A leucine ends the chain of the target, an HTH arsR-type domain-containing protein from unclassified Acidobacteriota, and lies at one edge of a largely helical site where nonpolar side chains are bordered by charged ones. A 73-residue, three-helix minibinder was edited against this site. Every structure and binding outcome below came from computation, and none was measured.

Target sequence: MGTASPADRRLARLRALADPTRLRILELLKKKGCCSCEEVGARAAGLCVCDLEKALELTQPTVTHHLKVLREAGLVECRRLGPWLYCRRNEAALAELGAEVASL

Starting binder sequence: SEEEEEIEAFAELLSEVEKGLKDREEIIIFIEILEKFLEAIERSGRSRRARERLIRIVRSTISSLRKKLKELE

Predicted complex (target, then binder):
């Protein structure tokens, strides 16, 4: 397998958000706090994955897959708190993506 | 050239995303992202010609998305 082209590298992060489900995730992550996971007190840290499962009506493996793609692109940050995974948008990375587009 | 290929790949990617978006929330967030791209392009140190080409691609996509959004109301 050869090295990815410069265009592939330049657009990799844009391709990571270029999916209806991942765009929906990014929209949901604009909310602060967790409405349904009172036990973990994650209201200031972002949304937990169960909130995303409910809002998207998708299974946990499917949501986790999309989060992995976004996380690997640096567009979402996730941390584990006990058995729960909390995620939030990486606003600096989203701004940096604009700069990457401007440099094409 | 490499830059021409990158800009063409960018245009194709935006077109593919626009065609696939069918829900109000998806369209709204993508327009928001594209507007941030416009701000970044306008502030860039690129040549006027390169900036104008990128702006045209992004504005065309926003225009199409806003049309879709209006049809969903």
């Amino acid at each position: 397998m050869g090295t990815a082209s410069p265009a592939d590298r330049r657009l990799a992060r844009l391709r990571a958000l270029a999916d209806p489900t991942r765009l929906r995730i990014l929209e949901l992550l604009k909310k602060k706090g967790c409405c349904s996971c009172e036990e973990v007190g994650a209201r200031a840290a972002g949304l937990c994955v169960c909130d995303l499962e409910k809002a998207l009506e998708l299974t946990q493996p499917t949501v986790t897959h999309h989060l992995k793609v976004l996380r690997e692109a640096g567009l979402v940050e996730c941390r584990r708190l006990g058995p729960w995974l909390y995620c939030r948008r990486n606003e600096a990375a989203l701004a940096e993506l604009g700069a990457e587009v401007a440099s094409l | 050239s490499e830059e021409e290929e990158e800009i063409e790949a960018f245009a194709e990617l935006l077109s593919e995303v626009e065609k696939g978006l069918k829900d109000r929330e998806e369209i709204i967030i993508f327009i928001e992202i594209l507007e941030k791209f416009l701000e970044a392009i306008e502030r860039s140190g690129r040549s006027r010609r390169a900036r104008e080409r990128l702006i045209r691609i992004v504005r065309s996509t926003i225009s199409s998305l806003r049309k879709k959004l209006k049809e969903l109301e």

In the starting model, binder F10, L13 and F37 lay against a nonpolar surface that included target L11, L14, L97 and V101. Binder R46, in a loop, hydrogen-bonded to the backbone of target A102, S103 and the terminal L104. Each variant was made from the incumbent, the best design up to that point, and compared with it.

## Variant 1: E3Q+L13I

Of the starting design and the E3Q+L13I variant, the better predicted binder was the variant. In helix 1, binder I13 kept the leucine's contacts with target L14 and R15 and also reached L11. Binder Q3 grazed target L104, whereas the glutamate had held no steady contact, and binder I29 picked up target L26. Fuller nonpolar packing may have helped, although neither edit was tested alone. Both were carried forward.

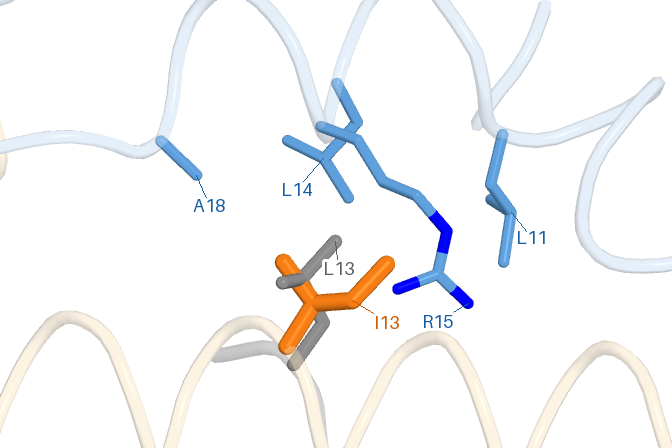
L13I is shown with target L11, L14, R15 and A18, with the old side chain gray, the new one orange and the target's residues blue. Throughout, dashed lines are the polar contacts of just the one model drawn; the description keeps to bonds found in a majority of the models.

## Variant 2: L21F+I29L

L21F+I29L made the binder far inferior to the incumbent in predicted binding. Binder L21, in the first loop, had rested against target P20 and L23, while I29, in helix 2, had met target L23, L26 and E27. The variant could not be placed reliably. Both edits preserved nonpolar character, so size or shape was a plausible cause.

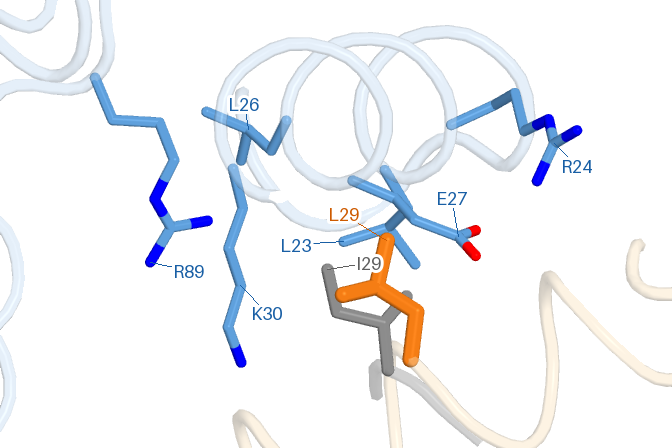
I29L is shown with target L23, R24, L26, E27, K30 and R89.

## Variant 3: I41F+R46Y

As a variant of the incumbent, I41F+R46Y was predicted to be a much weaker binder. Binder I41, in helix 2, had touched target V101 and A102, and R46 had hydrogen-bonded to the backbone of target A102 and L104. No dependable binding geometry emerged. Tyrosine cannot reproduce arginine's array of hydrogen-bond donors, and phenylalanine may have crowded the target's last helix.

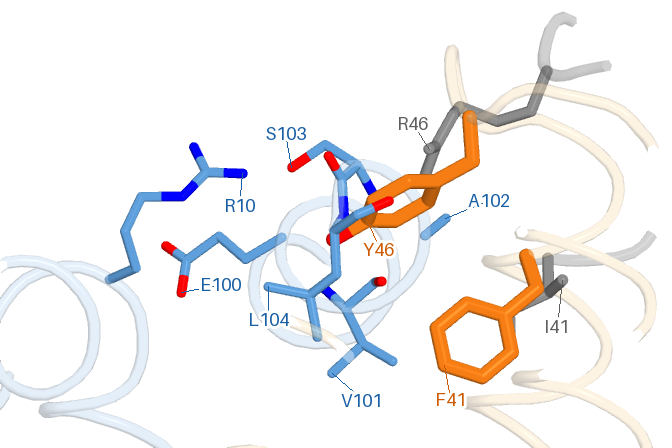
R46Y and I41F, laid onto the incumbent's pose, are shown with target R10 and E100 through L104.

## Variant 4: E6D+I13V

For the E6D+I13V variant, predicted affinity fell relative to the incumbent. Both edits shortened a side chain in helix 1. Binder D6 kept the salt bridge to target R10 but no longer packed against that residue, and V13 lost target L11. Elsewhere, binder I29 left target L26 and E25 formed a salt bridge with target R24. The added ion pair apparently did not make up for the thinner packing.

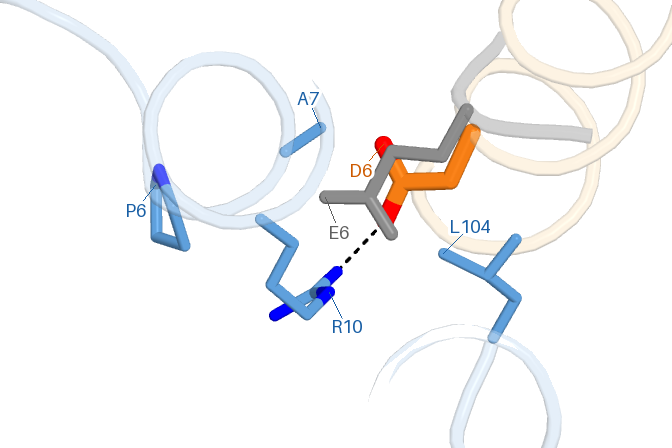
E6D is shown with target P6, A7, R10 and L104.

## Variant 5: L21V+I33F

Between the incumbent and the L21V+I33F variant, neither was clearly the better predicted binder. Binder V21 lost target L23 and only brushed P20, while F33, in helix 2, added target L23 to the isoleucine's contact with L17. The binder shifted, gaining contacts through A9 and I29, but I7 and F10 came away from target L104, and F10 from V101 as well. Gains and losses seemed to cancel, and the incumbent stayed.

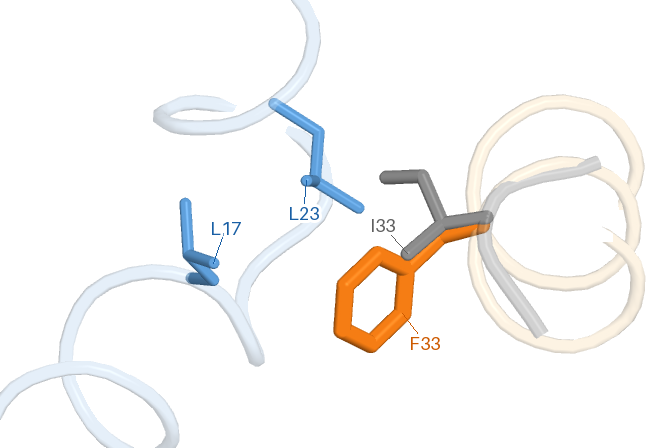
I33F is shown with target L17 and L23, with the old binder laid onto the new pose.

## Variant 6: I7Q+F37I

I7Q+F37I left the binder about on par with the incumbent in predicted binding. Binder Q7 touched target L104 as the isoleucine had, and E6 now joined it there. In helix 2, I37 retained target L97 and V101 but gave up L14 and G98. A smaller side chain thus seemed tolerable at binder position 37 when it remained substantial and nonpolar. Neither edit was kept.

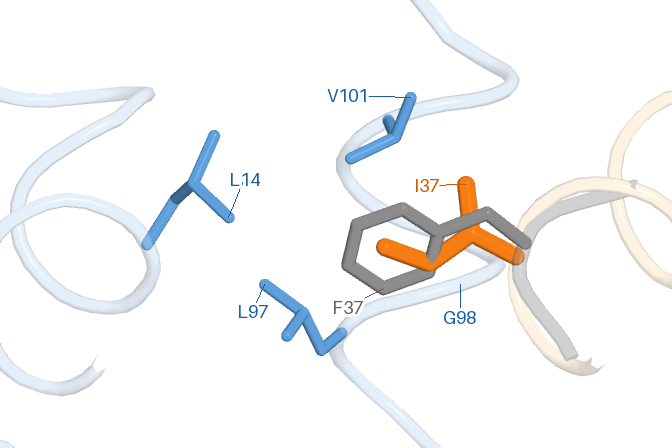
F37I is shown with target L14, L97, G98 and V101.

## Variant 7: E6Y+R46Q

The E6Y+R46Q variant was predicted to be a far weaker binder than the incumbent. Binder Y6 traded the salt bridge to target R10 for packing against R10, L11, V101 and L104, along with a hydrogen bond to the V101 backbone. Binder Q46, however, made no lasting contact, F10 lost target L104, and F37 lost target V101. The tyrosine's gains probably could not replace the arginine's hold on the chain end, or the ring itself disturbed its neighbors.

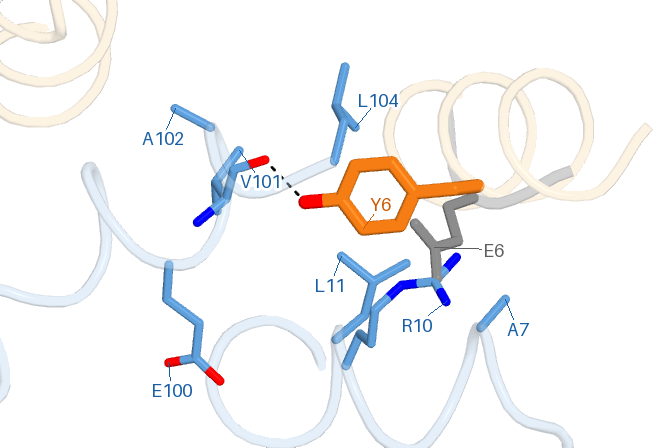
E6Y is shown with target A7, R10, L11, V101 and L104.

## Variant 8: E6L+E25K

With E6L+E25K, predicted affinity rose above the incumbent's. Binder L6 lay against target A7 and R10 without the former salt bridge, which suggested that covering the nonpolar part of the arginine could serve in place of pairing with its charge. At the start of helix 2, binder E25 had sat near the like-charged target E27. K25 removed that repulsion and packed against target R24 and E27, though its own charge now lay near that of R24. Both edits were carried forward, their separate contributions unknown.

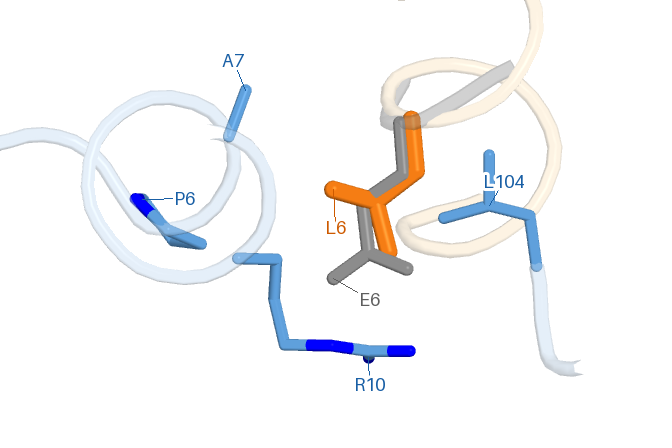
E6L is shown with target P6, A7, R10 and L104.

## Variant 9: E2D+K25Y

Of the incumbent and the E2D+K25Y variant, the prediction favored neither. Binder D2, near the start of the chain, lost the glutamate's contact with target P6. Binder Y25 lay against target R24 and E27 as the lysine had, without the like-charge pairing. Position 25 therefore seemed not to require a positive charge. The incumbent was retained.

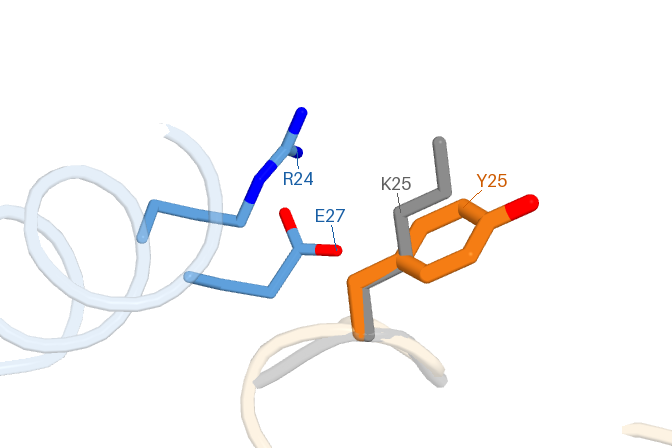
K25Y is shown with target R24 and E27.

## Variant 10: F37R+R46K

In modelled binding, F37R+R46K made the binder far inferior to the incumbent. The variant had no trustworthy placement on the target. Binder F37 had covered target L14, L97, G98 and V101, a surface poorly suited to burying a charge. Lysine preserved the charge of binder R46 but lacked the flat guanidinium group suited to bonding several backbone carbonyls at once. Either edit could have been responsible.

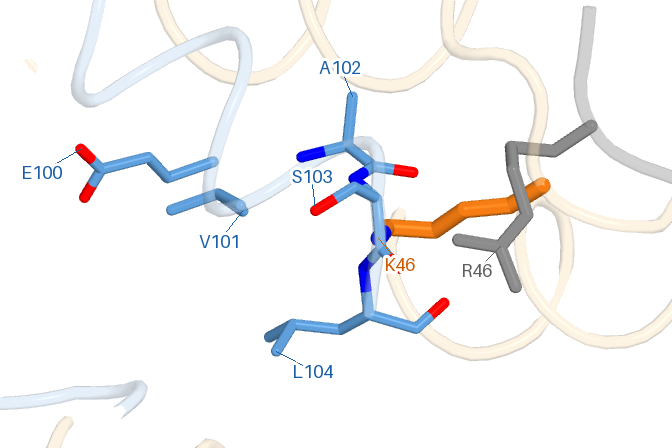
R46K, laid onto the incumbent's pose, is shown with target E100 through L104.

## Variant 11: I13E+F37A

I13E+F37A was expected to be a much weaker binder than the incumbent. The binder moved to a different part of the target, where E13 met G82 and A37 met W84. The original I13 and F37 had both touched target L14. Charging one and truncating the other probably left too little nonpolar surface to hold the original site.

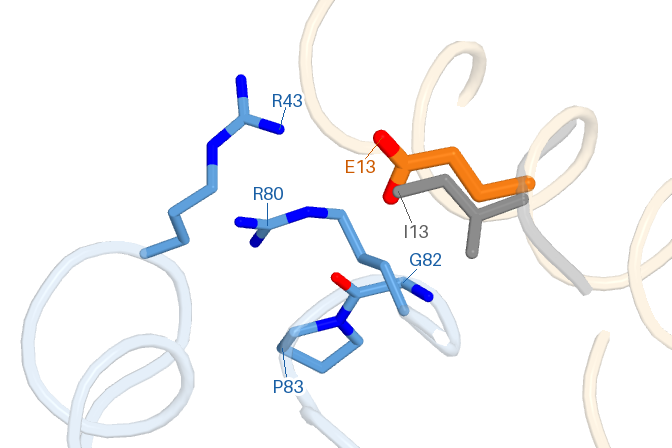
I13E is shown with target R43, R80, G82 and P83, with the old binder laid onto the new pose.

## Variant 12: I29Q+L54F

For the I29Q+L54F variant, computed affinity fell far below the incumbent's. Binder I29 had contacted target L23 and E27, and L54, in helix 3, had fitted against target A102 and L104. The variant's position was too uncertain to assign new contacts. A rigid ring may have been too bulky beside the target's chain end, although the glutamine could also have contributed.

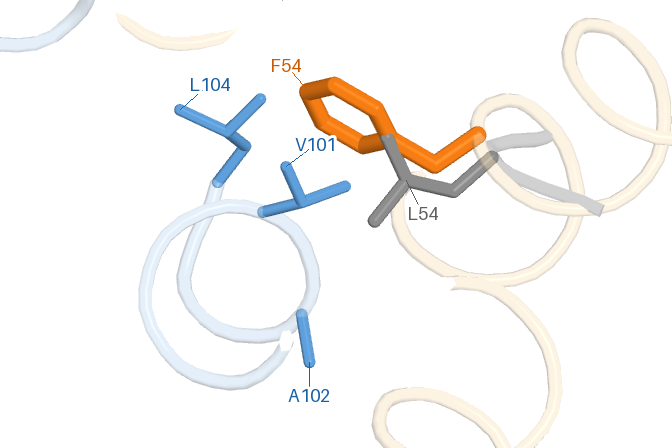
L54F, laid onto the incumbent's pose, is shown with target V101, A102 and L104.

## Variant 13: F10Q+G20I

Of the incumbent and the F10Q+G20I variant, the better predicted binder was by far the incumbent. Binder F10 had spanned target L14, V101 and L104, while G20, at the end of helix 1, had only skimmed target P20. No convincing complex resulted. Glutamine would put a polar amide against a nonpolar patch, and isoleucine in place of glycine could have strained the turn out of the helix.

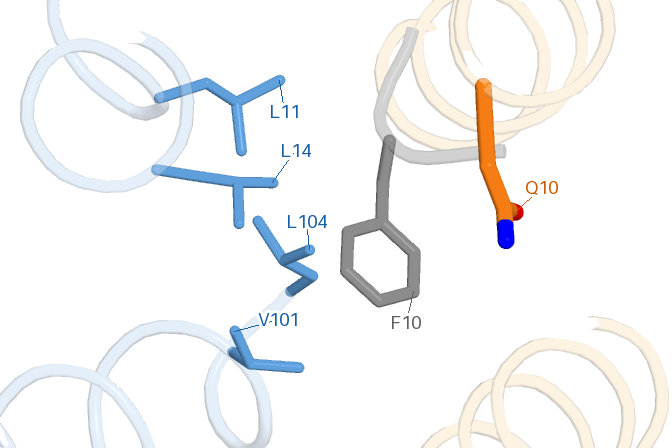
F10Q, laid onto the incumbent's pose, is shown with target L11, L14, V101 and L104.

## Variant 14: I13F+R46N

I13F+R46N left the binder far below the incumbent in predicted binding, and its placement was unresolved. Phenylalanine may have overfilled the space that binder I13 occupied beside target L11, L14 and R15. Asparagine was probably too short to replace the bonds from binder R46 to the backbone of target A102, S103 and L104.

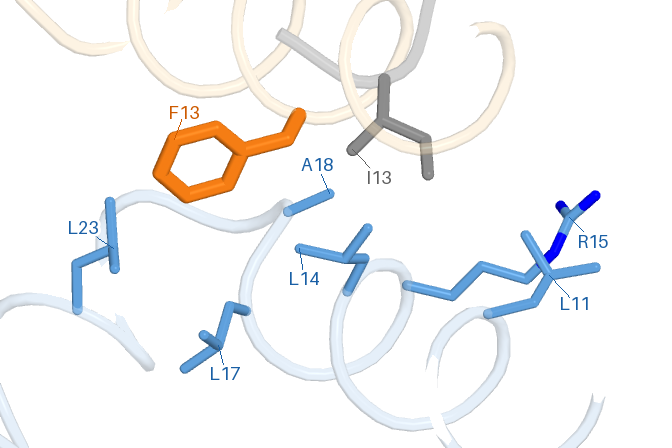
I13F is shown with target L11, L14, R15, L17, A18 and L23.

## Variant 15: E26D+L54F

As a variant of the incumbent, E26D+L54F was predicted to bind much more weakly. Binder E26, early in helix 2, had lain against target P20 and R24, and L54 against target A102 and L104. The model again gave no reliable arrangement. L54F had now fared badly with two different partners, which pointed toward the ring without isolating its effect.

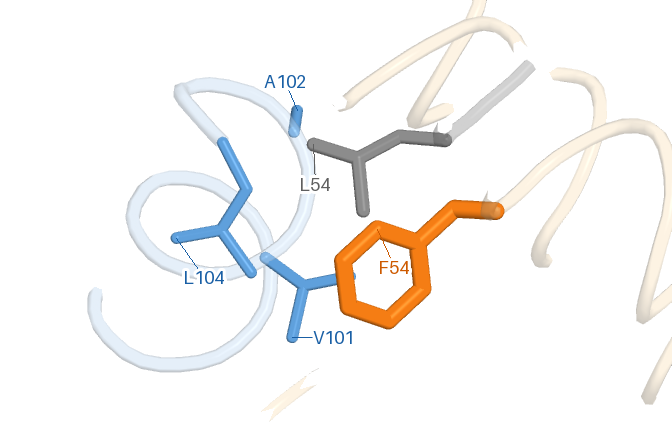
L54F is shown with target V101, A102 and L104.

## Variant 16: E26V+I29D

For the E26V+I29D variant, predicted affinity rose relative to the incumbent. Binder D29 gave up target L23, stayed against E27 and formed salt bridges with K30 and R89. Binder V26 left target P20 and settled against L23, R24 and E27, while K25 drew away from the like-charged target R24. The edits appeared complementary, with valine taking over the nonpolar contact and aspartate engaging the basic rim. Both were carried forward.

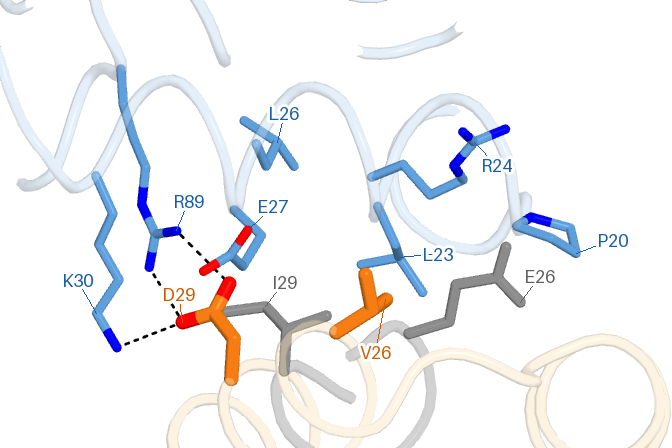
I29D and E26V are shown with target P20, L23, R24, L26, E27, K30 and R89.

## Variant 17: F10L+V17A

Neither the incumbent nor the F10L+V17A variant emerged as the better predicted binder. In helix 1, binder L10 kept target V101 and L104 but lost L14, and A17 kept target A18 but lost D19 and P20. The contacts did not explain why these losses cost so little, but an aromatic ring seemed unnecessary at position 10. The incumbent remained.

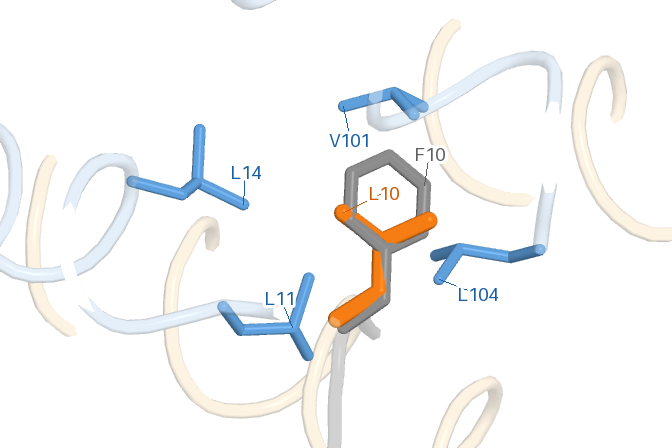
F10L is shown with target L11, L14, V101 and L104.

## Variant 18: L14K+F37A

L14K+F37A made the binder far inferior to the incumbent in predicted binding. Binder L14, in helix 1, had made only glancing contact with the target's own L14, and K14 held no steady contact. The binder adopted a different pose, with A37 just reaching target L47 and V49. As in the earlier F37A variant, removing the ring probably cost a central anchor, although the lysine may also have disturbed the binder's core.

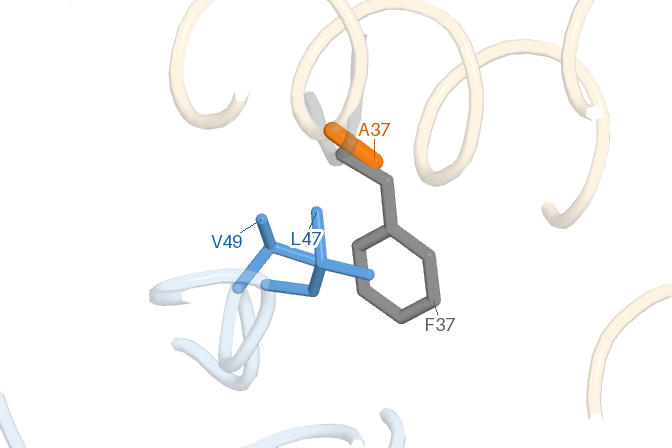
F37A is shown with target L47 and V49, with the old binder laid onto the new pose.

## The design and its site

The best design overall was variant 16, which carried E3Q+E6L+L13I+E25K+E26V+I29D. It was predicted to bind far better than the starting design, and its interface was modelled with confidence.

Final binder sequence: SEQEELIEAFAEILSEVEKGLKDRKVIIDFIEILEKFLEAIERSGRSRRARERLIRIVRSTISSLRKKLKELE

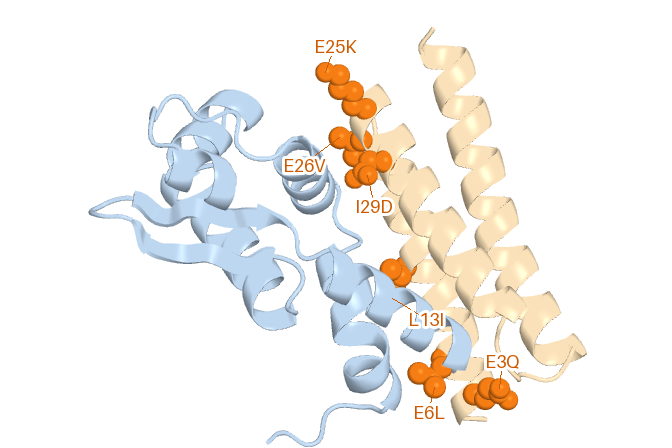
The whole final complex is shown with the target pale blue, the binder pale orange and the side chains that differ from the start as orange spheres.

Because the edits came in pairs, the preferences at individual positions remained inferences. At the center of the site, the predictions favored substantial nonpolar side chains over target L11, L14, L97 and V101: phenylalanine or leucine at binder position 10, isoleucine at 13, and phenylalanine or isoleucine at 37. At the target's chain end, they favored binder R46 bonded to the backbone, with I41 and L54 packed nearby. Every variant that replaced that arginine was predicted to be far worse, even with lysine.

Toward the edges, the predictions favored leucine at binder position 6, against target A7 and R10, and lysine or tyrosine at 25, beside target E27. They also favored V26 against target L23, together with D29 facing target K30 and R89, where binder E32 made a further salt bridge to K30. The predictions weighed against polar or charged side chains at binder positions 10, 13 and 37, alanine at 37, and added aromatic bulk at 13, 21, 41 and 54.